# Nanobody substitutions against a Rhizobium DUF6894 protein

The target is a DUF6894 domain-containing protein from Rhizobium.

Target sequence: MSKFYFKTNDNDGTWPGDSSFEFPTLMTAIEQAKKVLAEMAMDGIPDGNGRELSVEVENNDHQAVVVVSLVLNVEYMAPS

Starting nanobody, numbered sequentially along the chain: QVQLQESGGGLVQAGGSLRLSCAASGSTFIIFLMGWYRQAPGKEREFVAGIRLFGRTDYADSVKGRFTISRDNAKNTVYLQMNSLKPEDTAVYYCAVGVVSNPLGPFSPESDYDYWGQGTQVTVSS

The predicted pose of the binder on its target:
């Protein structure tokens, strides 16, 4: 088990970076971060074109090692 | 292993209110789903309310508008505010948590909850 920290980039600030989680490997932490991102998207998609939701994964030394993100883009097609 | 500590049950008169709490400890996993179930004597256990990690909720029709589920992610604690209580709300109330992410999934299948509390009695007198 290794310790990781998650920082979420959303409007509610659920994990600002001081809460730790223990996972067997970094790959497991990445899988969990992707699932957190999916939960964030279901509770509120980005509210502006080109805006993003993200989860930053930090190791035990608080070094950022992975960022997972979603970006919503809406493109309106005008008549030519 | 996740341990669930329920509190807040008791005896109350019809029309009264109670607030249940359930703190989860010992989890090395993210708790994506928290919920409350209840079981009255001689009946099957039934879903009451569920809440996902960032606040989406669902309620049984019989409690909608009277009960409110909430969670505090910093404390890994789920709450059930029960207002306008009726004698038919008398049951043992169980908290439950799920550690598998299924954000598009339903809230009510018991198979989505991996850990269960021991239950707290709520008795509503007429």
């Amino acid at each position: 088990m290794s310790k990781f920290y998650f920082k979420t980039n959303d409007n509610d600030g659920t994990w600002p970076g001081d809460s730790s989680f223990e996972f067997p490997t970094l790959m497991t932490a990445i899988e969990q971060a992707k699932k957190v991102l999916a939960e964030m998207a279901m509770d509120g998609i980005p509210d502006g074109n080109g805006r993003e939701l993200s989860v930053e994964v930090e190791n035990n030394d608080h070094q950022a090692v992975v960022v997972v993100s979603l970006v919503l883009n809406v493109e309106y097609m005008a008549p030519s | 292993q996740v341990q669930l500590q329920e509190s807040g049950g008791g005896l109350v008169q019809a029309g009264g209110s109670l607030r249940l709490s359930c703190a989860a400890s010992g989890s090395t996993f993210i708790i994506f789903l928290m919920g409350w179930y209840r079981q009255a004597p001689g009946k099957e256990r039934e879903f009451v309310a569920g809440i996902r990690l960032f606040g989406r909720t669902d309620y049984a029709d019989s409690v909608k508008g009277r009960f409110t589920i909430s969670r505090d992610n910093a404390k890994n604690t789920v709450y059930l505010q029960m207002n306008s209580l009726k004698p038919e709300d008398t049951a043992v109330y169980y908290c439950a948590v799920g550690v598998v992410s299924n954000p598009l999934g339903p809230f009510s299948p018991e198979s989505d909850y991996d850990y269960w509390g021991q239950g707290t009695q709520v008795t509503v007198s007429s």

Every structure and outcome here is a computed prediction, not a measurement.

## 1. L53P

Binder L53, in CDR2, rests against target W15, V36 and E39. Carrying L53P, the predicted complex appears far less stable than with the starting design, which remains the working design. No reliable binding pose emerges. Proline shortens the hydrophobic side chain and restricts the backbone, and either change could disrupt the loop's fit.

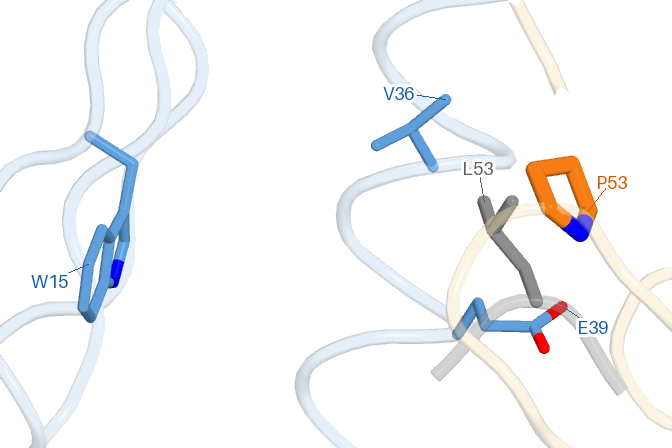
L53P with target W15, V36 and E39, showing the old side chain in gray, the new one in orange and target residues in blue. Each close-up shows one of several predicted models, with close polar atoms joined by dashes; the discussion ignores those that don't recur across predictions.

## 2. R52Y

Binder R52, also in CDR2, forms a salt bridge with target E39. The predicted binding verdict for R52Y: worsened, so arginine stays. The variant cannot be placed confidently on the target. Tyrosine can donate a hydrogen bond, but it lacks the positive charge that probably matters beside this glutamate.

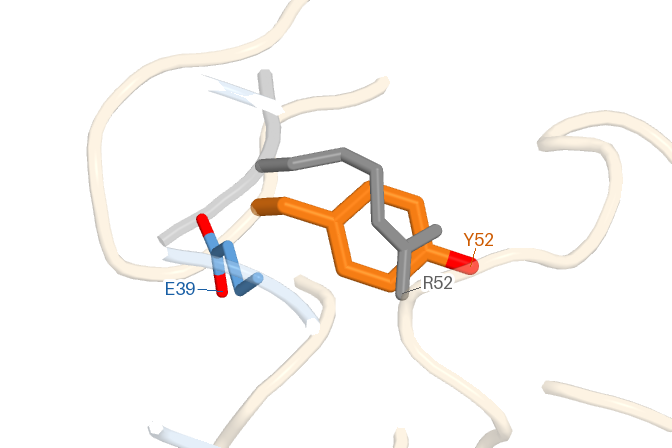
R52Y next to target E39.

## 3. G98S

Binder G98, in CDR3, has no consistent contact with the target. G98S is predicted to be favorable for binding and enters the working design. Serine makes no lasting contact either, so the benefit may be indirect, perhaps from reduced flexibility at the base of the loop.

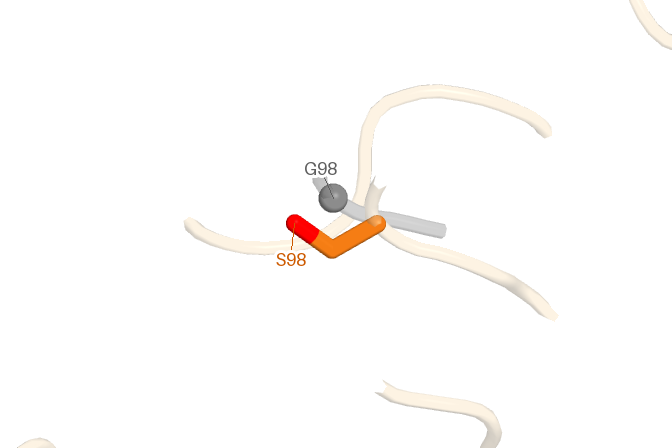
G98S, with no target residue near enough to draw.

## 4. L53M and F54N

In CDR2, binder L53 touches target W15 and V36, while F54 spreads across target D10, T14, V36, E39, M40 and D43. With L53M and F54N, the modelled complex appears far less stable than the working design's, and neither is kept. No trustworthy pose is found. Replacing a broad aromatic ring with a small polar amide is a plausible cause, though the methionine may contribute.

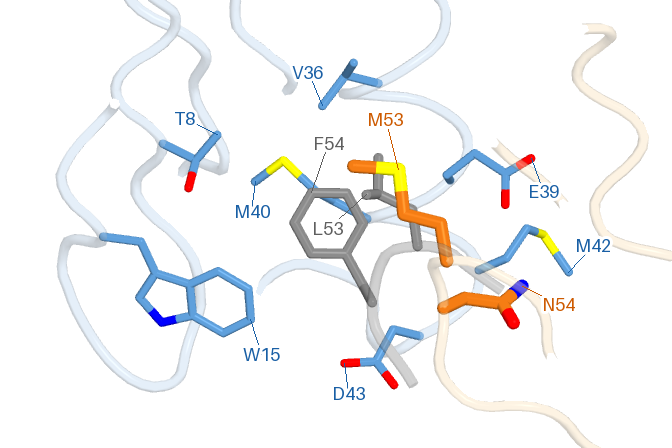
L53M and F54N among target residues including W15, V36, E39, M40 and D43.

## 5. F54M and P103W

This variant changes binder F54 along with CDR3's P103, which lies against A38, E39 and M42 on the target helix. Predicted binding with F54M and P103W is worse, and both are dropped.

W103 keeps the proline's partners, but M54 holds only target E39, M40 and D43. Binder R56 also loses target M42, and framework N73 shifts from target T14 to W15. Methionine seems to cover less surface than the ring, although the bulky tryptophan could share the blame.

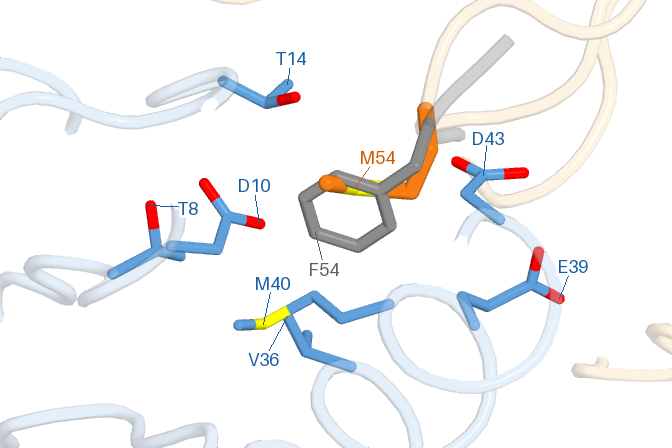
F54M near target T14, V36, E39, M40 and D43.

## 6. L53F and R56K

Binder L53 contacts target W15 and V36; R56, further along CDR2, lies against target M42 and forms a salt bridge with D43. L53F with R56K is computed to be unfavorable for binding, so the working design stands.

F53 retains only target V36, K56 has no stable partner, and binder R52 loses its salt bridge to target E39. CDR1 shifts too, leaving target E22 and W15 and picking up M1, F23 and Q32. The larger ring may displace the binder, or lysine may fail to reproduce arginine's broad charged tip.

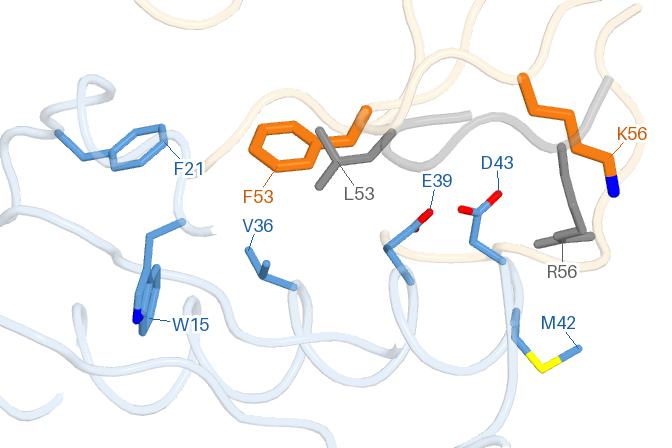
L53F and R56K with nearby target residues including W15, V36, E39, M42 and D43.

## 7. V100S and N102D

In CDR3, binder V100 has no regular target partner and N102 only grazes target E39. Carrying V100S and N102D, the predicted complex appears more stable, and both join the working design.

S100 makes a backbone hydrogen bond to target K35, while D102 has no persistent contact. Binder F29, I30 and F32 gain target M1, F23 and Q32, respectively. In exchange, binder S101 loses its packing against target K35 and its hydrogen bond to E39, and binder F54 loses target D10. The loop may settle better against the helix, but neither substitution can be credited alone.

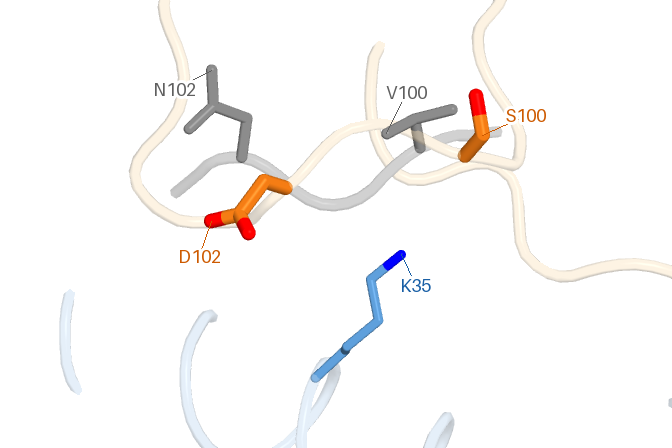
V100S and N102D near target K35.

## 8. F54T and G55S

Binder F54 now covers target T14, V36, E39, M40 and D43, while its CDR2 neighbor G55 makes no steady contact. The computed verdict on F54T with G55S: binding worsens, and neither carries forward.

T54 hydrogen-bonds to target D43 but loses T14 and V36, and S55 finds no partner. Binder T28 and F29 lose their hold on target E22 and M1, respectively. Other bonds form, from binder I30's backbone to target Q32 and from binder R56 to target D43, yet they apparently cannot offset the lost packing. Removing glycine may also strain the turn.

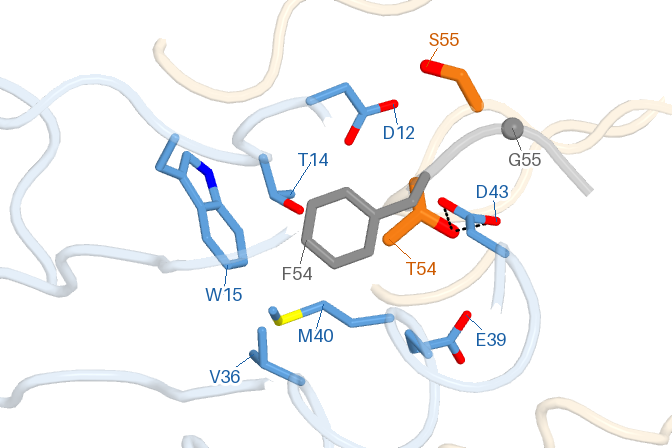
F54T and G55S with target residues including T14, V36, E39, M40 and D43.

## 9. V99G and S101A

In CDR3, binder V99 has no consistent target contact, and S101 hydrogen-bonds to target K35 through the backbone. V99G with S101A is predicted to favor binding, and the working design takes both.

A101 preserves that bond, which needs no side-chain hydroxyl. G99 just brushes target K35, and binder F29 loses target M1. These contacts do not explain the gain; smaller side chains might let the loop sit more comfortably.

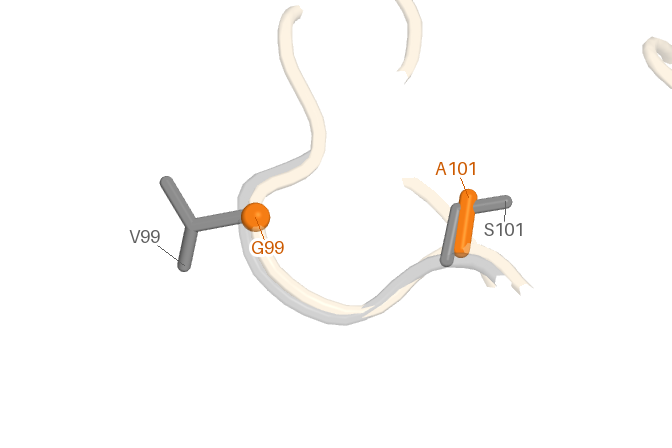
V99G and S101A, with no target residue close enough to show.

## 10. T28I

Binder T28, in CDR1, leans on target E22, and their backbones share a hydrogen bond. With T28I, the modelled complex appears about as stable as the working design's, so threonine stays. Isoleucine keeps both interactions, suggesting that this strand contact depends more on the backbone than on side-chain polarity.

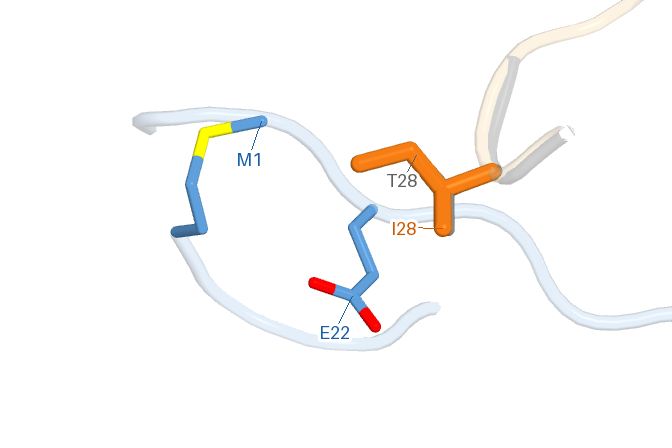
T28I beside target M1 and E22.

## 11. F54I and A101G

Binder F54 spans the target from T14 to the helix, and A101 makes the backbone bond to target K35. Predicted binding with F54I and A101G is much worse, and both are discarded.

I54 loses target T14 and V36, and G101 no longer holds the target. Binder T28 lets go of target E22, and binder R56 loses a salt bridge to target E39. Hydrophobicity alone may not replace the ring's reach, and glycine may loosen CDR3.

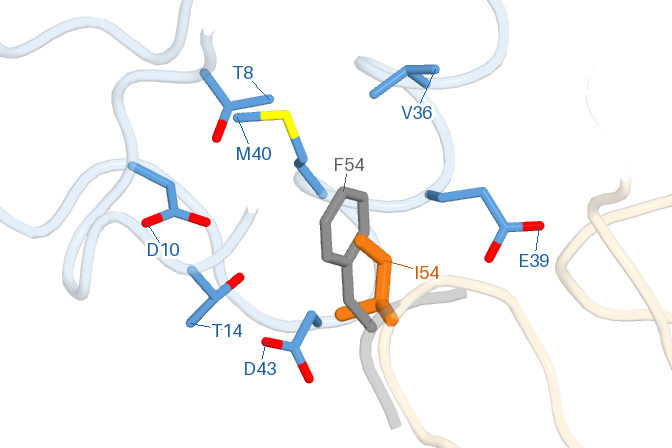
F54I near target T14, V36, E39, M40 and D43.

## 12. I30F

Binder I30, in CDR1, sits in an aromatic patch formed by target F6, W15, F21 and F23. I30F is predicted to be roughly neutral for binding, and isoleucine is retained. F30 trades target F23 for V36, while binder F54 gains target W15. The patch seems able to accommodate a ring without rewarding the extra bulk.

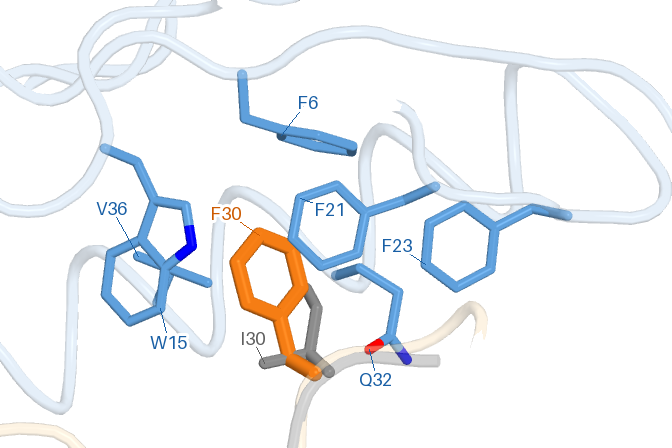
I30F among target F6, W15, F21, F23, Q32 and V36.

## 13. I30L

Here binder I30, in that same aromatic patch, becomes its isomer leucine. Carrying I30L, the predicted complex appears less stable than the working design's, so it is set aside. L30 keeps all of isoleucine's partners and adds target Q32 and V36. The contacts therefore do not explain the decline, though leucine's different branching may fit less snugly.

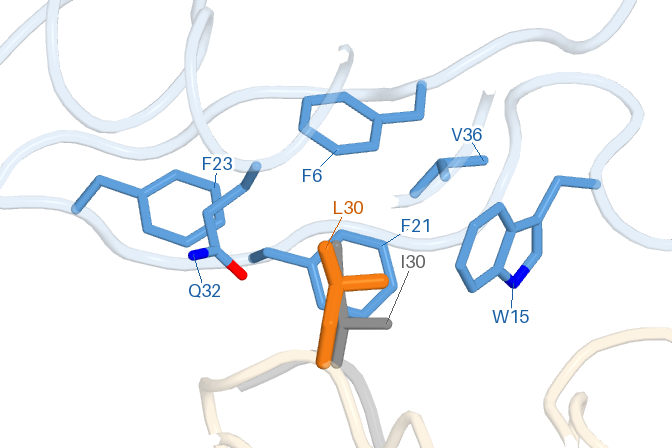
I30L among target F6, W15, F21, F23, Q32 and V36.

## 14. R52H

Binder R52 lies against target E39 and pairs with its charge. The predicted verdict for R52H: binding is far worse, and arginine stays. No dependable pose is obtained. Histidine is shorter and mostly uncharged at neutral pH, so, like tyrosine, it probably cannot maintain the salt bridge.

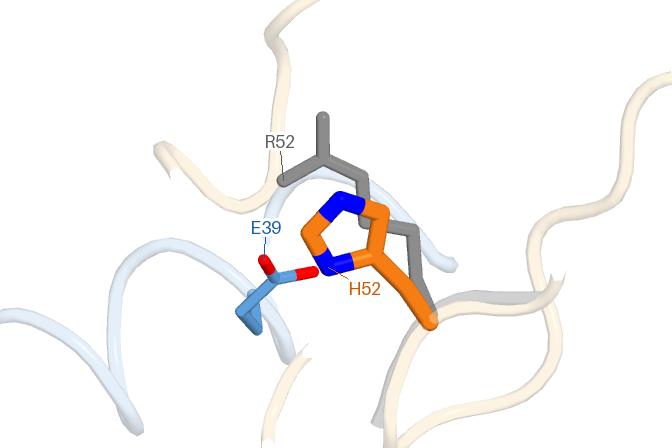
R52H near target E39, with the variant overlaid on the earlier design's pose.

## 15. I30M and S100E

Binder I30 occupies the aromatic patch, while S100 now only skims target K35. I30M with S100E is computed to be unfavorable for binding, and neither is adopted. M30 exchanges target F23 for V36, as the tolerated phenylalanine did, so that swap alone is an unlikely explanation. E100 still only skims the lysine despite their opposite charges. Methionine's flexibility or the added charge could be responsible.

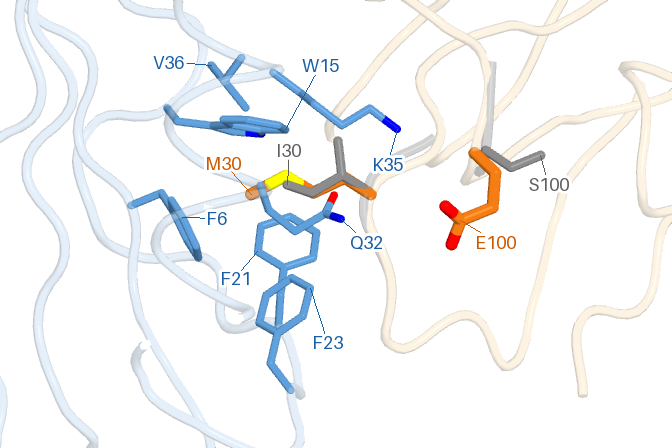
I30M and S100E with target residues including F6, W15, F21, F23, K35 and V36.

## 16. F54V and A101Y

This variant again changes binder F54, with its broad footprint, and A101, bonded to target K35. With F54V and A101Y, the modelled complex appears far less stable, leaving the working design unchanged.

V54 loses target T14 and V36, and Y101 gives up the K35 bond for a hydrogen bond to target E39. Binder T28 leaves target E22, binder I30 gains target Q32, and binder R56 moves its salt bridge from target E39 to D43. Too little bulk at 54, too much at 101, or both may shift the binder.

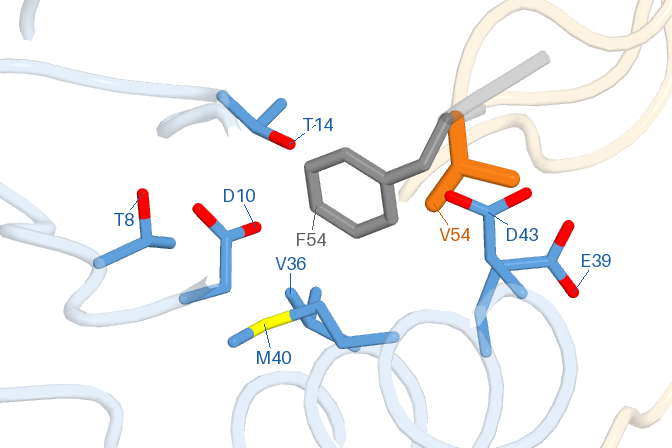
F54V near target T14, V36, E39, M40 and D43.

## 17. I30R and F32R

In CDR1, binder I30 contacts the aromatic patch and F32 lies along target K35, V36 and E39. Predicted binding with I30R and F32R is much worse, and both are rejected. No convincing pose results. R30 would bring charge into a nonpolar patch, and R32 would sit near the target's positive K35, so either could be costly.

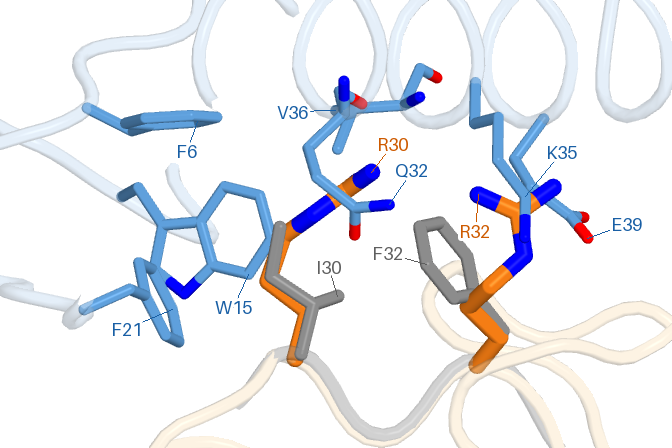
I30R and F32R overlaid on the earlier design's pose, near target residues including F6, W15, F21, K35, V36 and E39.

## The final design and what this target favors

The best design is variant 9, carrying G98S, V99G, V100S, S101A and N102D, all in CDR3. It is predicted to bind far better than the start, with moderate confidence in the modelled interface.

Final sequence: QVQLQESGGGLVQAGGSLRLSCAASGSTFIIFLMGWYRQAPGKEREFVAGIRLFGRTDYADSVKGRFTISRDNAKNTVYLQMNSLKPEDTAVYYCAVSGSADPLGPFSPESDYDYWGQGTQVTVSS

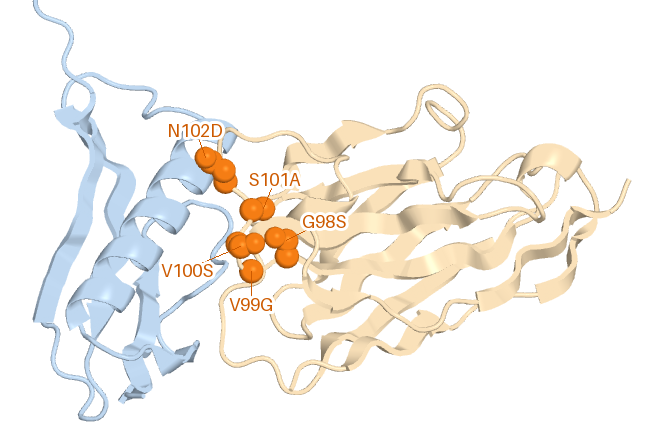
The final complex, with the target in pale blue, the binder in pale orange and side chains that differ from the start as orange spheres.

The predictions favor a hydrophobic residue at binder position 30 against target F6, W15, F21 and F23, with isoleucine or phenylalanine preferred to leucine. They support keeping binder F32 and L53 against target V36, and F54 reaching from target T14 to the helix. Every replacement of F54 fares worse, although each comes with another substitution.

Target E39 appears to want a long, positive partner. Binder R52 has the clearest support, while R56 also pairs with E39 and rests on target M42 and D43.

Backbone hydrogen bonds link binder position 28, where threonine or isoleucine serves, to target E22, and binder A101 to target K35. The favored CDR3 has mostly small residues from 98 to 102, followed by P103 and L104 against the helix.

The predictions argue against removing the charge at 52 or placing proline at 53. Less directly, they discourage shrinking F54, putting arginines at 30 and 32, and using glycine or tyrosine at 101.